# Editing a nanobody against a thioredoxin family protein

The target was a thioredoxin family protein from Ignavibacteria, and the binder was a nanobody (VHH).

Target sequence: MYFNISSHQDYSKFISENKFAVVYFSSDDCNVCKVFRPKLAEFLEKNYPSFKLAYLNTEVLKEIAAQLNVFTIPTILFFIDGKEQIRKARFVNFLELHEELERIFNLV

Starting nanobody: QVQLVESGGGLVRTGGSLRLSCAASGSDVSIKRAKWYRQAPGLQREWIATIYRRGSVAYASSVEGRFTGSRENEETVYLYLNNLEPEDTAVYYCEVIVNDGTESYWGQGTQVTVSS

Co-folded model of the target and the binder:
């Protein structure tokens, strides 16, 4: 089940409560985002189930997107202990993402 | 070749505790990451904890606060199951990735049965 971030309070709570957090920035009008969403969820569930995945509509929460310098969608931000570690925008290569995550998890 | 053995399961009363062990064997094997899963009859396999190379542990919300994972050494990890409930009855599996590889190795599982 996915978490929907619909307020600033939702965002702050999600980041602070989850050691391994992923925020998926999208909008209702983004067909590419809709196609990619289940692929990202499957990748995380299979390989990195410790990550909690949340969705954020950039047209609803424009200020949060701006504060995080999210200028395109889809954008995926990976947080560990509340700190952004990986940023992927528009095109995501899952093999490359896997390698980046493996390097990070070798340190924990 | 890497072989993986889970052990430590058994029959325990509600409120009881068990220590599960996941031991990898093979030439120069080192557990990079170990994931604990459980599967009750008729249900899908559920992820419950991940023990990382340097000893950090992540937990599913269903077990956080009751279960504790730890790394004993390069070849062995533990999962301490405390405050067990009948709902915790399942076969417990570990899945490991070893050395610098990406392949997963699974054990045969160890049965945990919690009686009222």
């Amino acid at each position: 089940m996915y978490f929907n971030i619909s307020s600033h309070q939702d965002y702050s709570k999600f980041i602070s409560e989850n050691k391994f957090a992923v925020v998926y920035f999208s909008s209702d009008d983004c067909n590419v985002c809709k196609v990619f969403r289940p692929k990202l969820a499957e990748f995380l569930e299979k390989n990195y189930p410790s990550f909690k995945l949340a969705y954020l509509n950039t047209e609803v929460l424009k200020e949060i997107a701006a504060q995080l310098n999210v200028f395109t969608i889809p954008t995926i931000l990976f947080f560990i202990d509340g700190k952004e570690q990986i940023r992927k925008a528009r095109f995501v290569n899952f093999l490359e993402l896997h390698e980046e995550l493996e390097r990070i998890f070798n340190l924990v | 070749q890497v072989q993986l053995v889970e052990s430590g399961g058994g029959l325990v009363r509600t409120g009881g505790s068990l220590r599960l062990s996941c031991a990898a064997s093979g030439s120069d094997v080192s557990i990079k990451r170990a994931k604990w899963y459980r599967q009750a009859p008729g249900l899908q396999r559920e992820w419950i904890a991940t023990i990382y190379r340097r000893g950090s542990v992540a937990y599913a919300s269903s077990v956080e606060g009751r279960f504790t994972g730890s790394r004993e050494n390069e070849e062995t990890v533990y999962l301490y199951l405390n405050n067990l409930e009948p709902e915790d009855t399942a076969v417990y599996y570990c899945e490991v990735i070893v050395n610098d590889g990406t392949e997963s190795y699974w054990g045969q599982g160890t049965q945990v049965t919690v009686s009222s």

Residues are numbered sequentially along each chain, not by an antibody scheme. The target's site comprised a hydrophobic patch (F20, F105 and the C-terminal V108), a neighbouring stretch from N47 to S50, and the acidic E102 on a helix.

The starting nanobody covered the patch with CDR2, while K32 and R33 in CDR1 formed salt bridges with target E102. Binder K35 hydrogen-bonded to the backbone of target N47, and framework residue W47 rested against target P49 and S50.

All structures and binding changes described here were computed, not measured. Each mutant was made from, and compared with, the current lead, initially the starting nanobody.

## 1. G55P

The edit G55P replaced a CDR2 glycine that only grazed target V108. It was predicted to impair binding severely, and no reliable bound structure emerged. Proline restricts the backbone and lacks an amide hydrogen, so it may have distorted the loop.

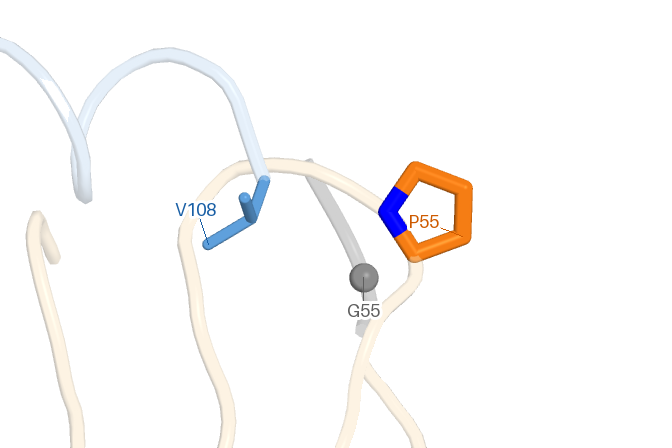
G55P overlaid on the current lead's pose near target V108, with old side chains gray, new ones orange and target residues blue in all close-ups. Each close-up shows one of several predicted models, with close polar atoms joined by dashes; the text goes by what most predictions agree on, which may be fewer bonds.

## 2. G55N

G55N put a polar amide at the same position, on the fringe of target V108. Predicted binding was essentially unchanged, and glycine was kept. Asparagine made equally little contact. It readily adopts the turn conformations common for glycine, which may explain the tolerance.

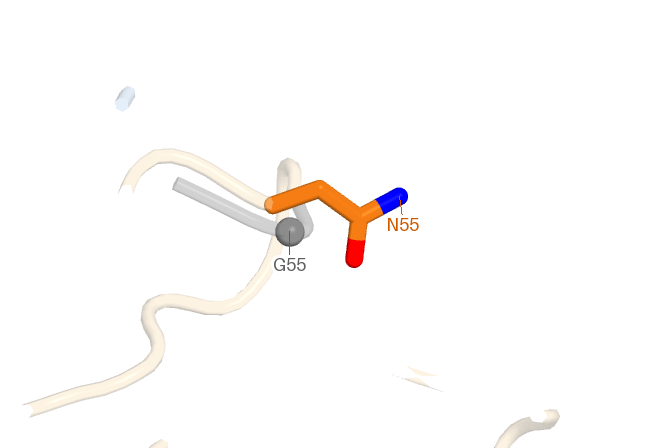
G55N, with no target residue close enough to be drawn.

## 3. G55S

G55S gave the glycine beside target V108 a small hydroxyl side chain. The mutant was predicted to bind about as well as the current lead and was not adopted. Serine also just brushed V108, apparently fitting the loop without adding to the interface.

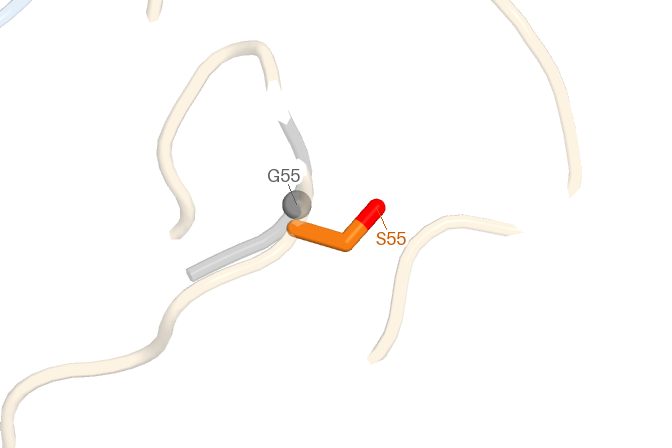
G55S, with no target residue near enough to show.

## 4. Y52I

Y52I replaced a CDR2 tyrosine that lay against target F20, F105 and V108 and hydrogen-bonded to target S50. The prediction was a large impairment of binding, with no dependable placement on the target. A shorter, branched side chain probably could not span the patch as a flat ring did.

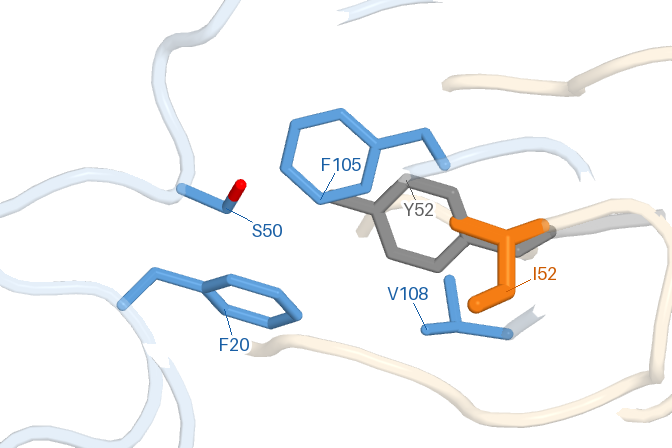
Y52I overlaid on the current lead's pose, with target F20, S50, F105 and V108.

## 5. S56T

S56T added a methyl group to a CDR2 serine that touched only target V108. This edit was predicted to improve binding, and the mutant became the current lead. Threonine kept that contact and also reached target K19 and F20. The methyl likely filled space at the patch's edge while leaving the hydroxyl available.

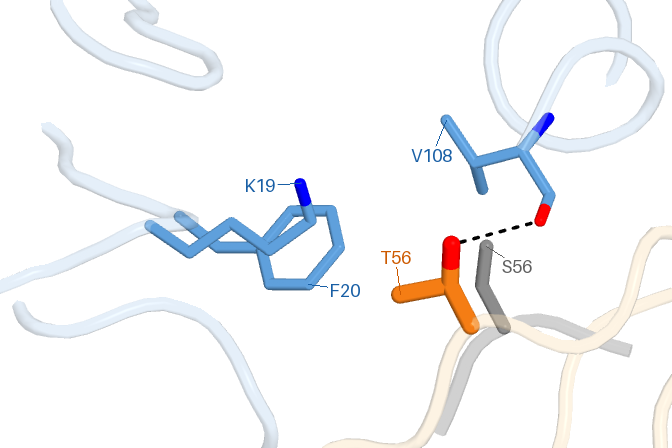
S56T with target K19, F20 and V108.

## 6. R33Y and R53N

R33Y replaced a CDR1 arginine paired with target E102, while R53N replaced a CDR2 arginine that skimmed target N106 and V108. Together they were predicted to impair binding, and neither was kept.

Binder Y33 leaned on target E102 and hydrogen-bonded to it, and binder N53 met target N106 and bonded to its backbone. These neutral contacts may not have repaid the lost salt bridge, although neither edit was tried alone.

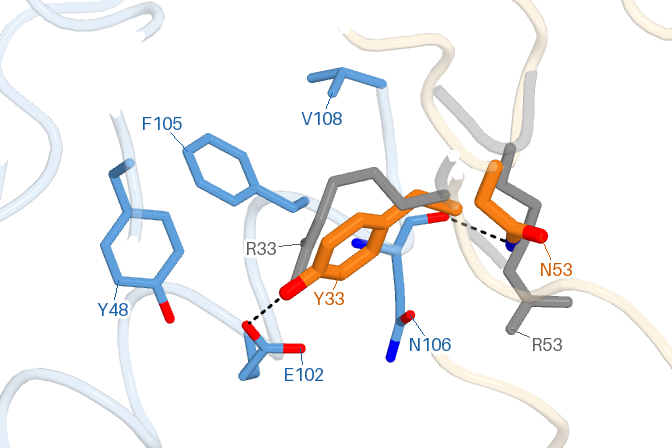
R33Y and R53N with target Y48, E102, F105, N106 and V108.

## 7. K32R

K32R exchanged one positive residue for another in a CDR1 salt bridge to target E102. Predicted binding stayed about level, so lysine remained. Arginine formed the same bridge, suggesting that charge mattered more here than the shape of the charged group.

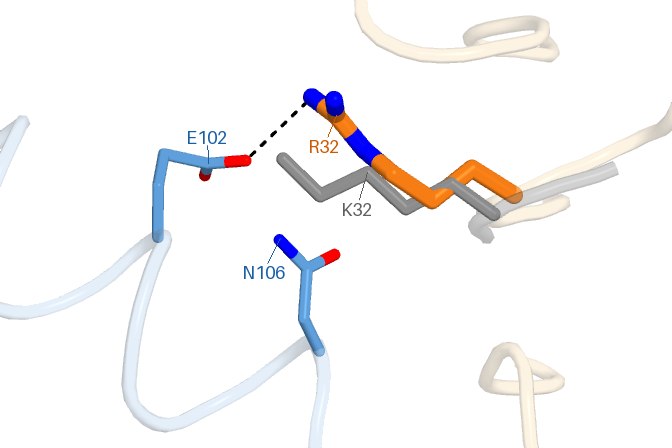
K32R with target E102 and N106.

## 8. Y52S and T56V

Y52S removed the ring lying on the hydrophobic patch, and T56V swapped a hydroxyl for a methyl beside target K19, F20 and V108. The pair was predicted to impair binding greatly and gave no trustworthy complex. Loss of the ring was a plausible cause, given Y52I, but the valine's share could not be separated.

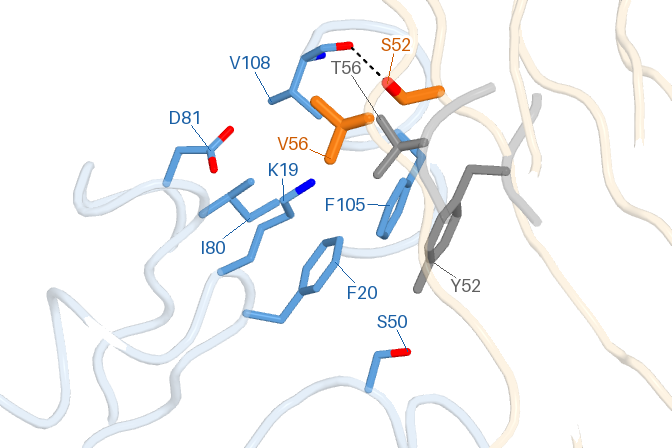
Y52S and T56V with target residues including K19, F20, S50, F105 and V108.

## 9. G55F

G55F placed an aromatic ring where glycine had scarcely met target V108. Modelled binding was sharply impaired, and the nanobody could not be placed with confidence. Since asparagine and serine were tolerated but proline and phenylalanine were not, this position probably needed a small residue with a permissive backbone.

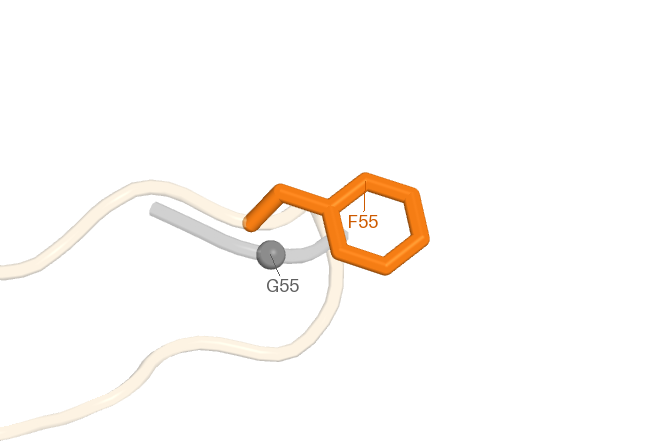
G55F, with no target residue within drawing range.

## 10. R53L and T102R

R53L changed the CDR2 arginine that lightly touched target N106 and V108, and T102R changed a CDR3 threonine that just reached target H98. The combination was predicted to improve binding, and both edits joined S56T in the current lead.

Binder L53 settled against target N106, while binder R102 contacted target H98 and formed a salt bridge with target E99. Elsewhere, binder K35 gained a hydrogen bond to the backbone of target K46 and packing against target P49. Engaging more of the helix likely helped, but neither edit could be credited individually.

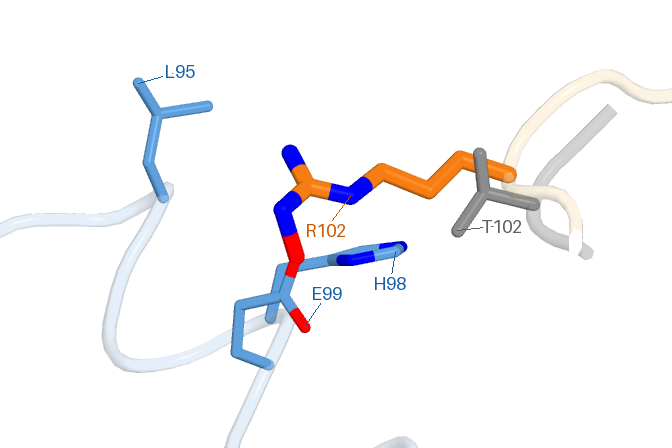
T102R with target L95, H98 and E99.

## 11. K32R and A58Q

K32R altered the lysine paired with target E102, and A58Q lengthened a CDR2 alanine resting on target F20. These edits were predicted to impair binding heavily.

Binder R32 moved from target E102 to N106, binder Q58 touched target K19, F20 and S50, and binder R102 left target H98. K32R alone had been neutral in an earlier lead, so crowding by glutamine seemed the likelier cause, despite its added contacts.

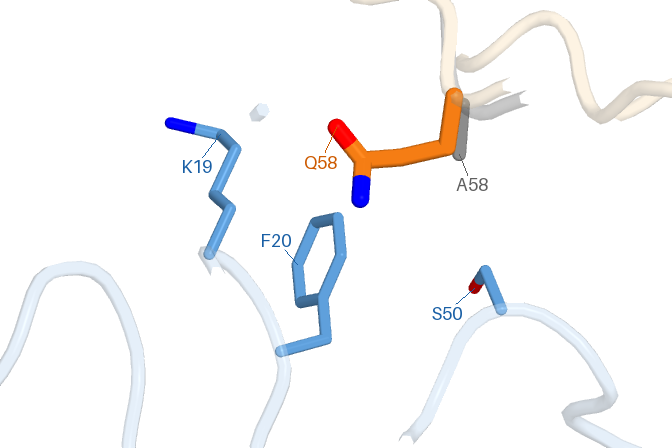
A58Q with target K19, F20 and S50.

## 12. K32F

K32F substituted an uncharged ring for the lysine bridging to target E102. A large impairment of binding was predicted. Phenylalanine lay against target N106 instead, binder K35 lost contact with target P49, and binder R102 lost its bridge to target E99. Removing a positive charge near this acidic helix, or adding bulk, may have shifted the wider interface.

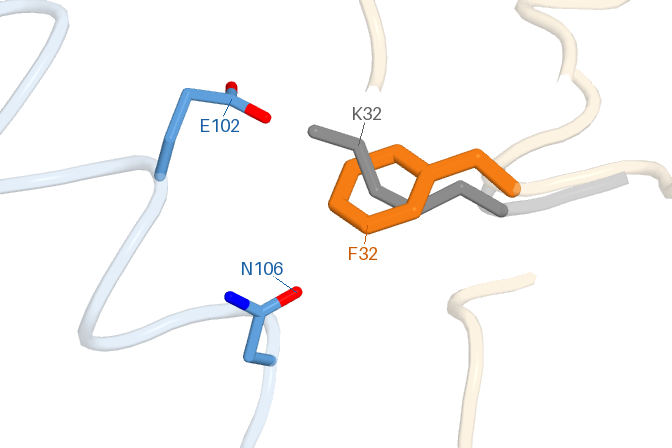
K32F with target E102 and N106.

## 13. R54L

R54L replaced a CDR2 arginine that lay along target L107 and V108 and hydrogen-bonded to the backbones of target N106 and V108. The edit was predicted to impair binding.

Leucine preserved the packing and the backbone bond to V108, but not the bond to N106. Binder K32 gained a bond to that asparagine, while binder K35 lost its bond to target K46 and binder R102 lost target H98 and E99. Arginine's polar tip probably helped to position the nanobody.

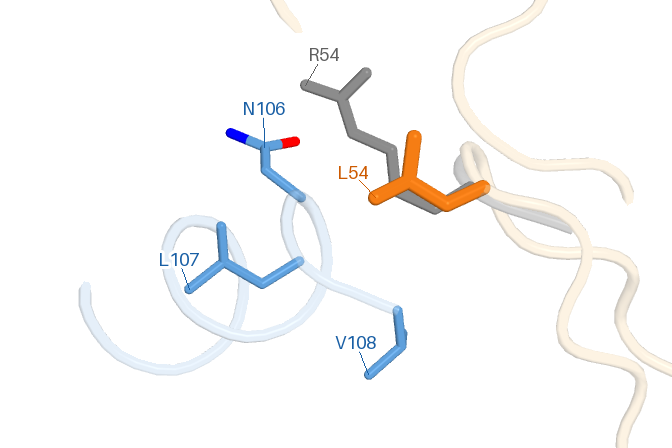
R54L with target N106, L107 and V108.

## 14. R54S

R54S shortened the same arginine, which ran alongside target N106, L107 and V108. It was predicted to impair binding drastically, and no credible bound arrangement was found. Serine lacks both arginine's charged tip and the hydrocarbon bulk that leucine retained, suggesting that both contributed.

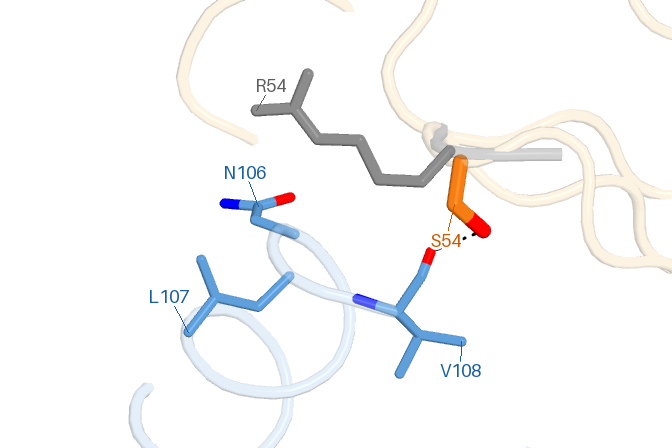
R54S with target N106, L107 and V108.

## 15. T56D

T56D introduced an acid where threonine touched target K19, F20 and V108 and hydrogen-bonded to the V108 backbone through both its side chain and its main chain. Predicted binding was severely impaired, with no reliable complex. Burying a charge against the patch would be costly, and the target's terminal carboxylate may also have repelled it.

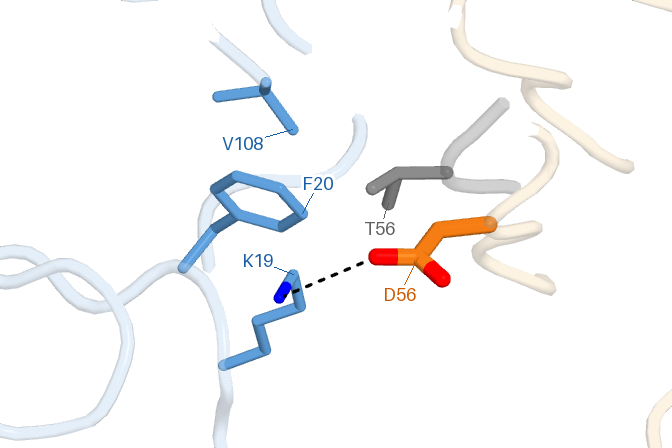
T56D with target K19, F20 and V108.

## 16. Y52F

Y52F removed the hydroxyl that bonded to target S50 from the ring covering target F20, F105 and V108. The edit was predicted to improve binding and was carried into the current lead.

Phenylalanine kept the hydrophobic contacts without the hydrogen bond. A buried hydroxyl must give up its bonds to water, and the bond to S50 may not have covered that cost.

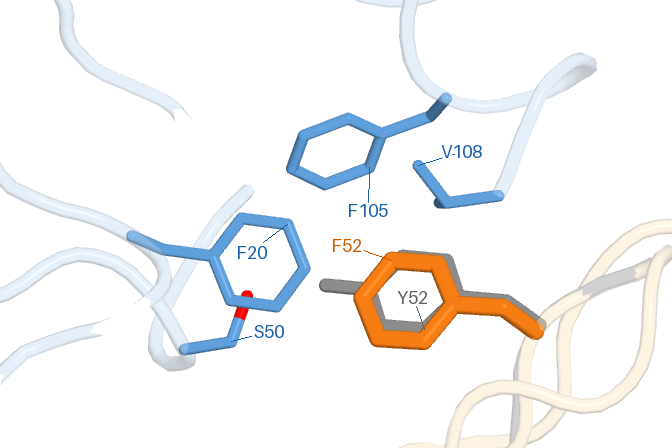
Y52F with target F20, S50, F105 and V108.

## 17. F52Y and T56L

F52Y restored the hydroxyl to the ring on the patch, while T56L replaced the threonine contacting target K19, F20 and V108. Together they were predicted to impair binding strongly.

Binder Y52 regained its bond to target S50. Binder L56 kept the packing and the main-chain bond but lost the side-chain bond to target V108. Reversing Y52F presumably explained part of the decline, and leucine's bulk or missing hydroxyl may have added to it.

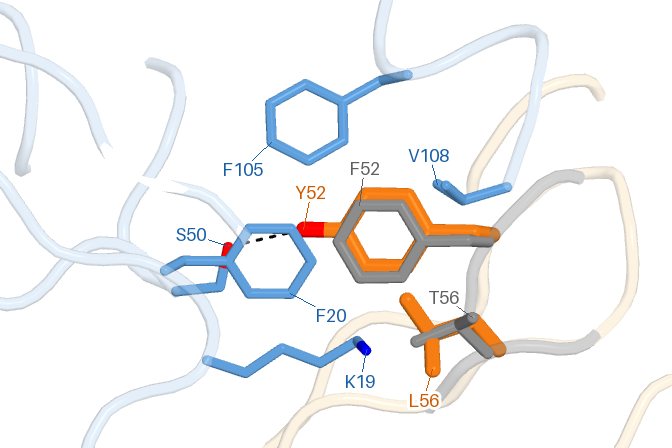
F52Y and T56L with target K19, F20, S50, F105 and V108.

## 18. K32R

K32R was applied to a lysine that now both bridged to target E102 and hydrogen-bonded to target N106. No appreciable change in binding was predicted, and the current lead stood. Arginine merely rested against N106, so the contacts did not explain the tolerance. Its charge may still have attracted the acidic helix from farther away.

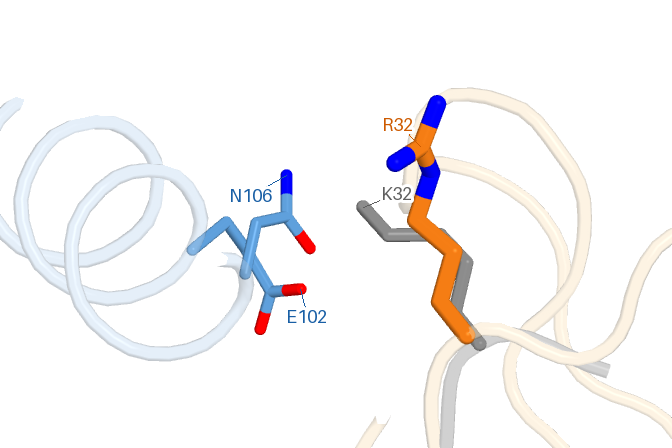
K32R with target E102 and N106.

## 19. K32Q and A58H

K32Q neutralized the lysine engaging target E102 and N106, and A58H enlarged the alanine on target F20. The pair was predicted to impair binding by a wide margin.

Binder Q32 made no stable contact, while binder H58 touched target F20 and F105 and hydrogen-bonded to target S50. Binder R54 gained packing against target N106, but binder T56 lost target K19, F20 and its main-chain bond to V108. Histidine may have displaced the threonine, although the lost charge could also have mattered.

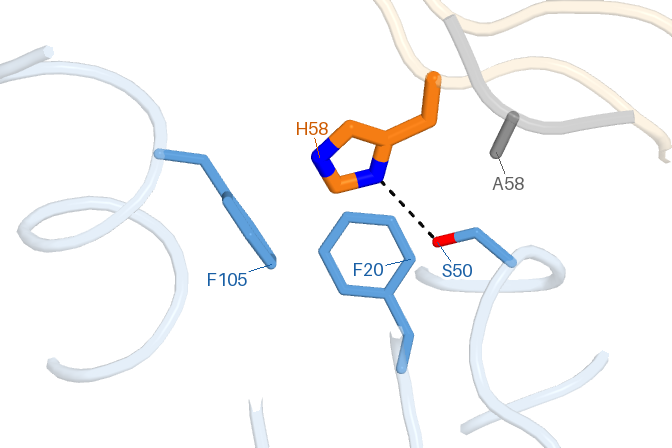
A58H with target F20, S50 and F105.

## The final design

The best design carried Y52F, R53L, S56T and T102R. It was predicted to bind far better than the starting nanobody, with moderate confidence in the modelled interface.

Final nanobody: QVQLVESGGGLVRTGGSLRLSCAASGSDVSIKRAKWYRQAPGLQREWIATIFLRGTVAYASSVEGRFTGSRENEETVYLYLNNLEPEDTAVYYCEVIVNDGRESYWGQGTQVTVSS

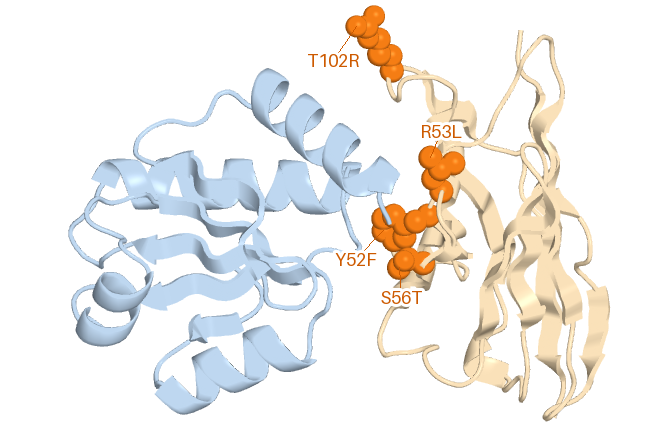
The final complex, with the target pale blue, the binder pale orange and side chains that differ from the start as orange spheres.

## What this target wants from a binder

The predictions favor a CDR2 fitted closely to the target's hydrophobic patch and C-terminus. On the binder, that means an aromatic ring at 52, preferably phenylalanine, a long arginine at 54, and threonine at 56 to combine packing with hydrogen bonds to the target's backbone. Alanine appears preferable at 58, though larger residues were tried only alongside other edits.

Around this core, the predictions favor positive charge at binder position 32, and probably 33, near target E102. Binder L53 and R102 were favored as a pair, although R102's contacts did not persist in the final model. Binder K35 and W47 covered the stretch around target P49 but were never varied.

On the binder, the predictions argue against proline or a bulky ring at 55, a non-aromatic residue at 52, shorter side chains at 54, an acid at 56 and an uncharged residue at 32.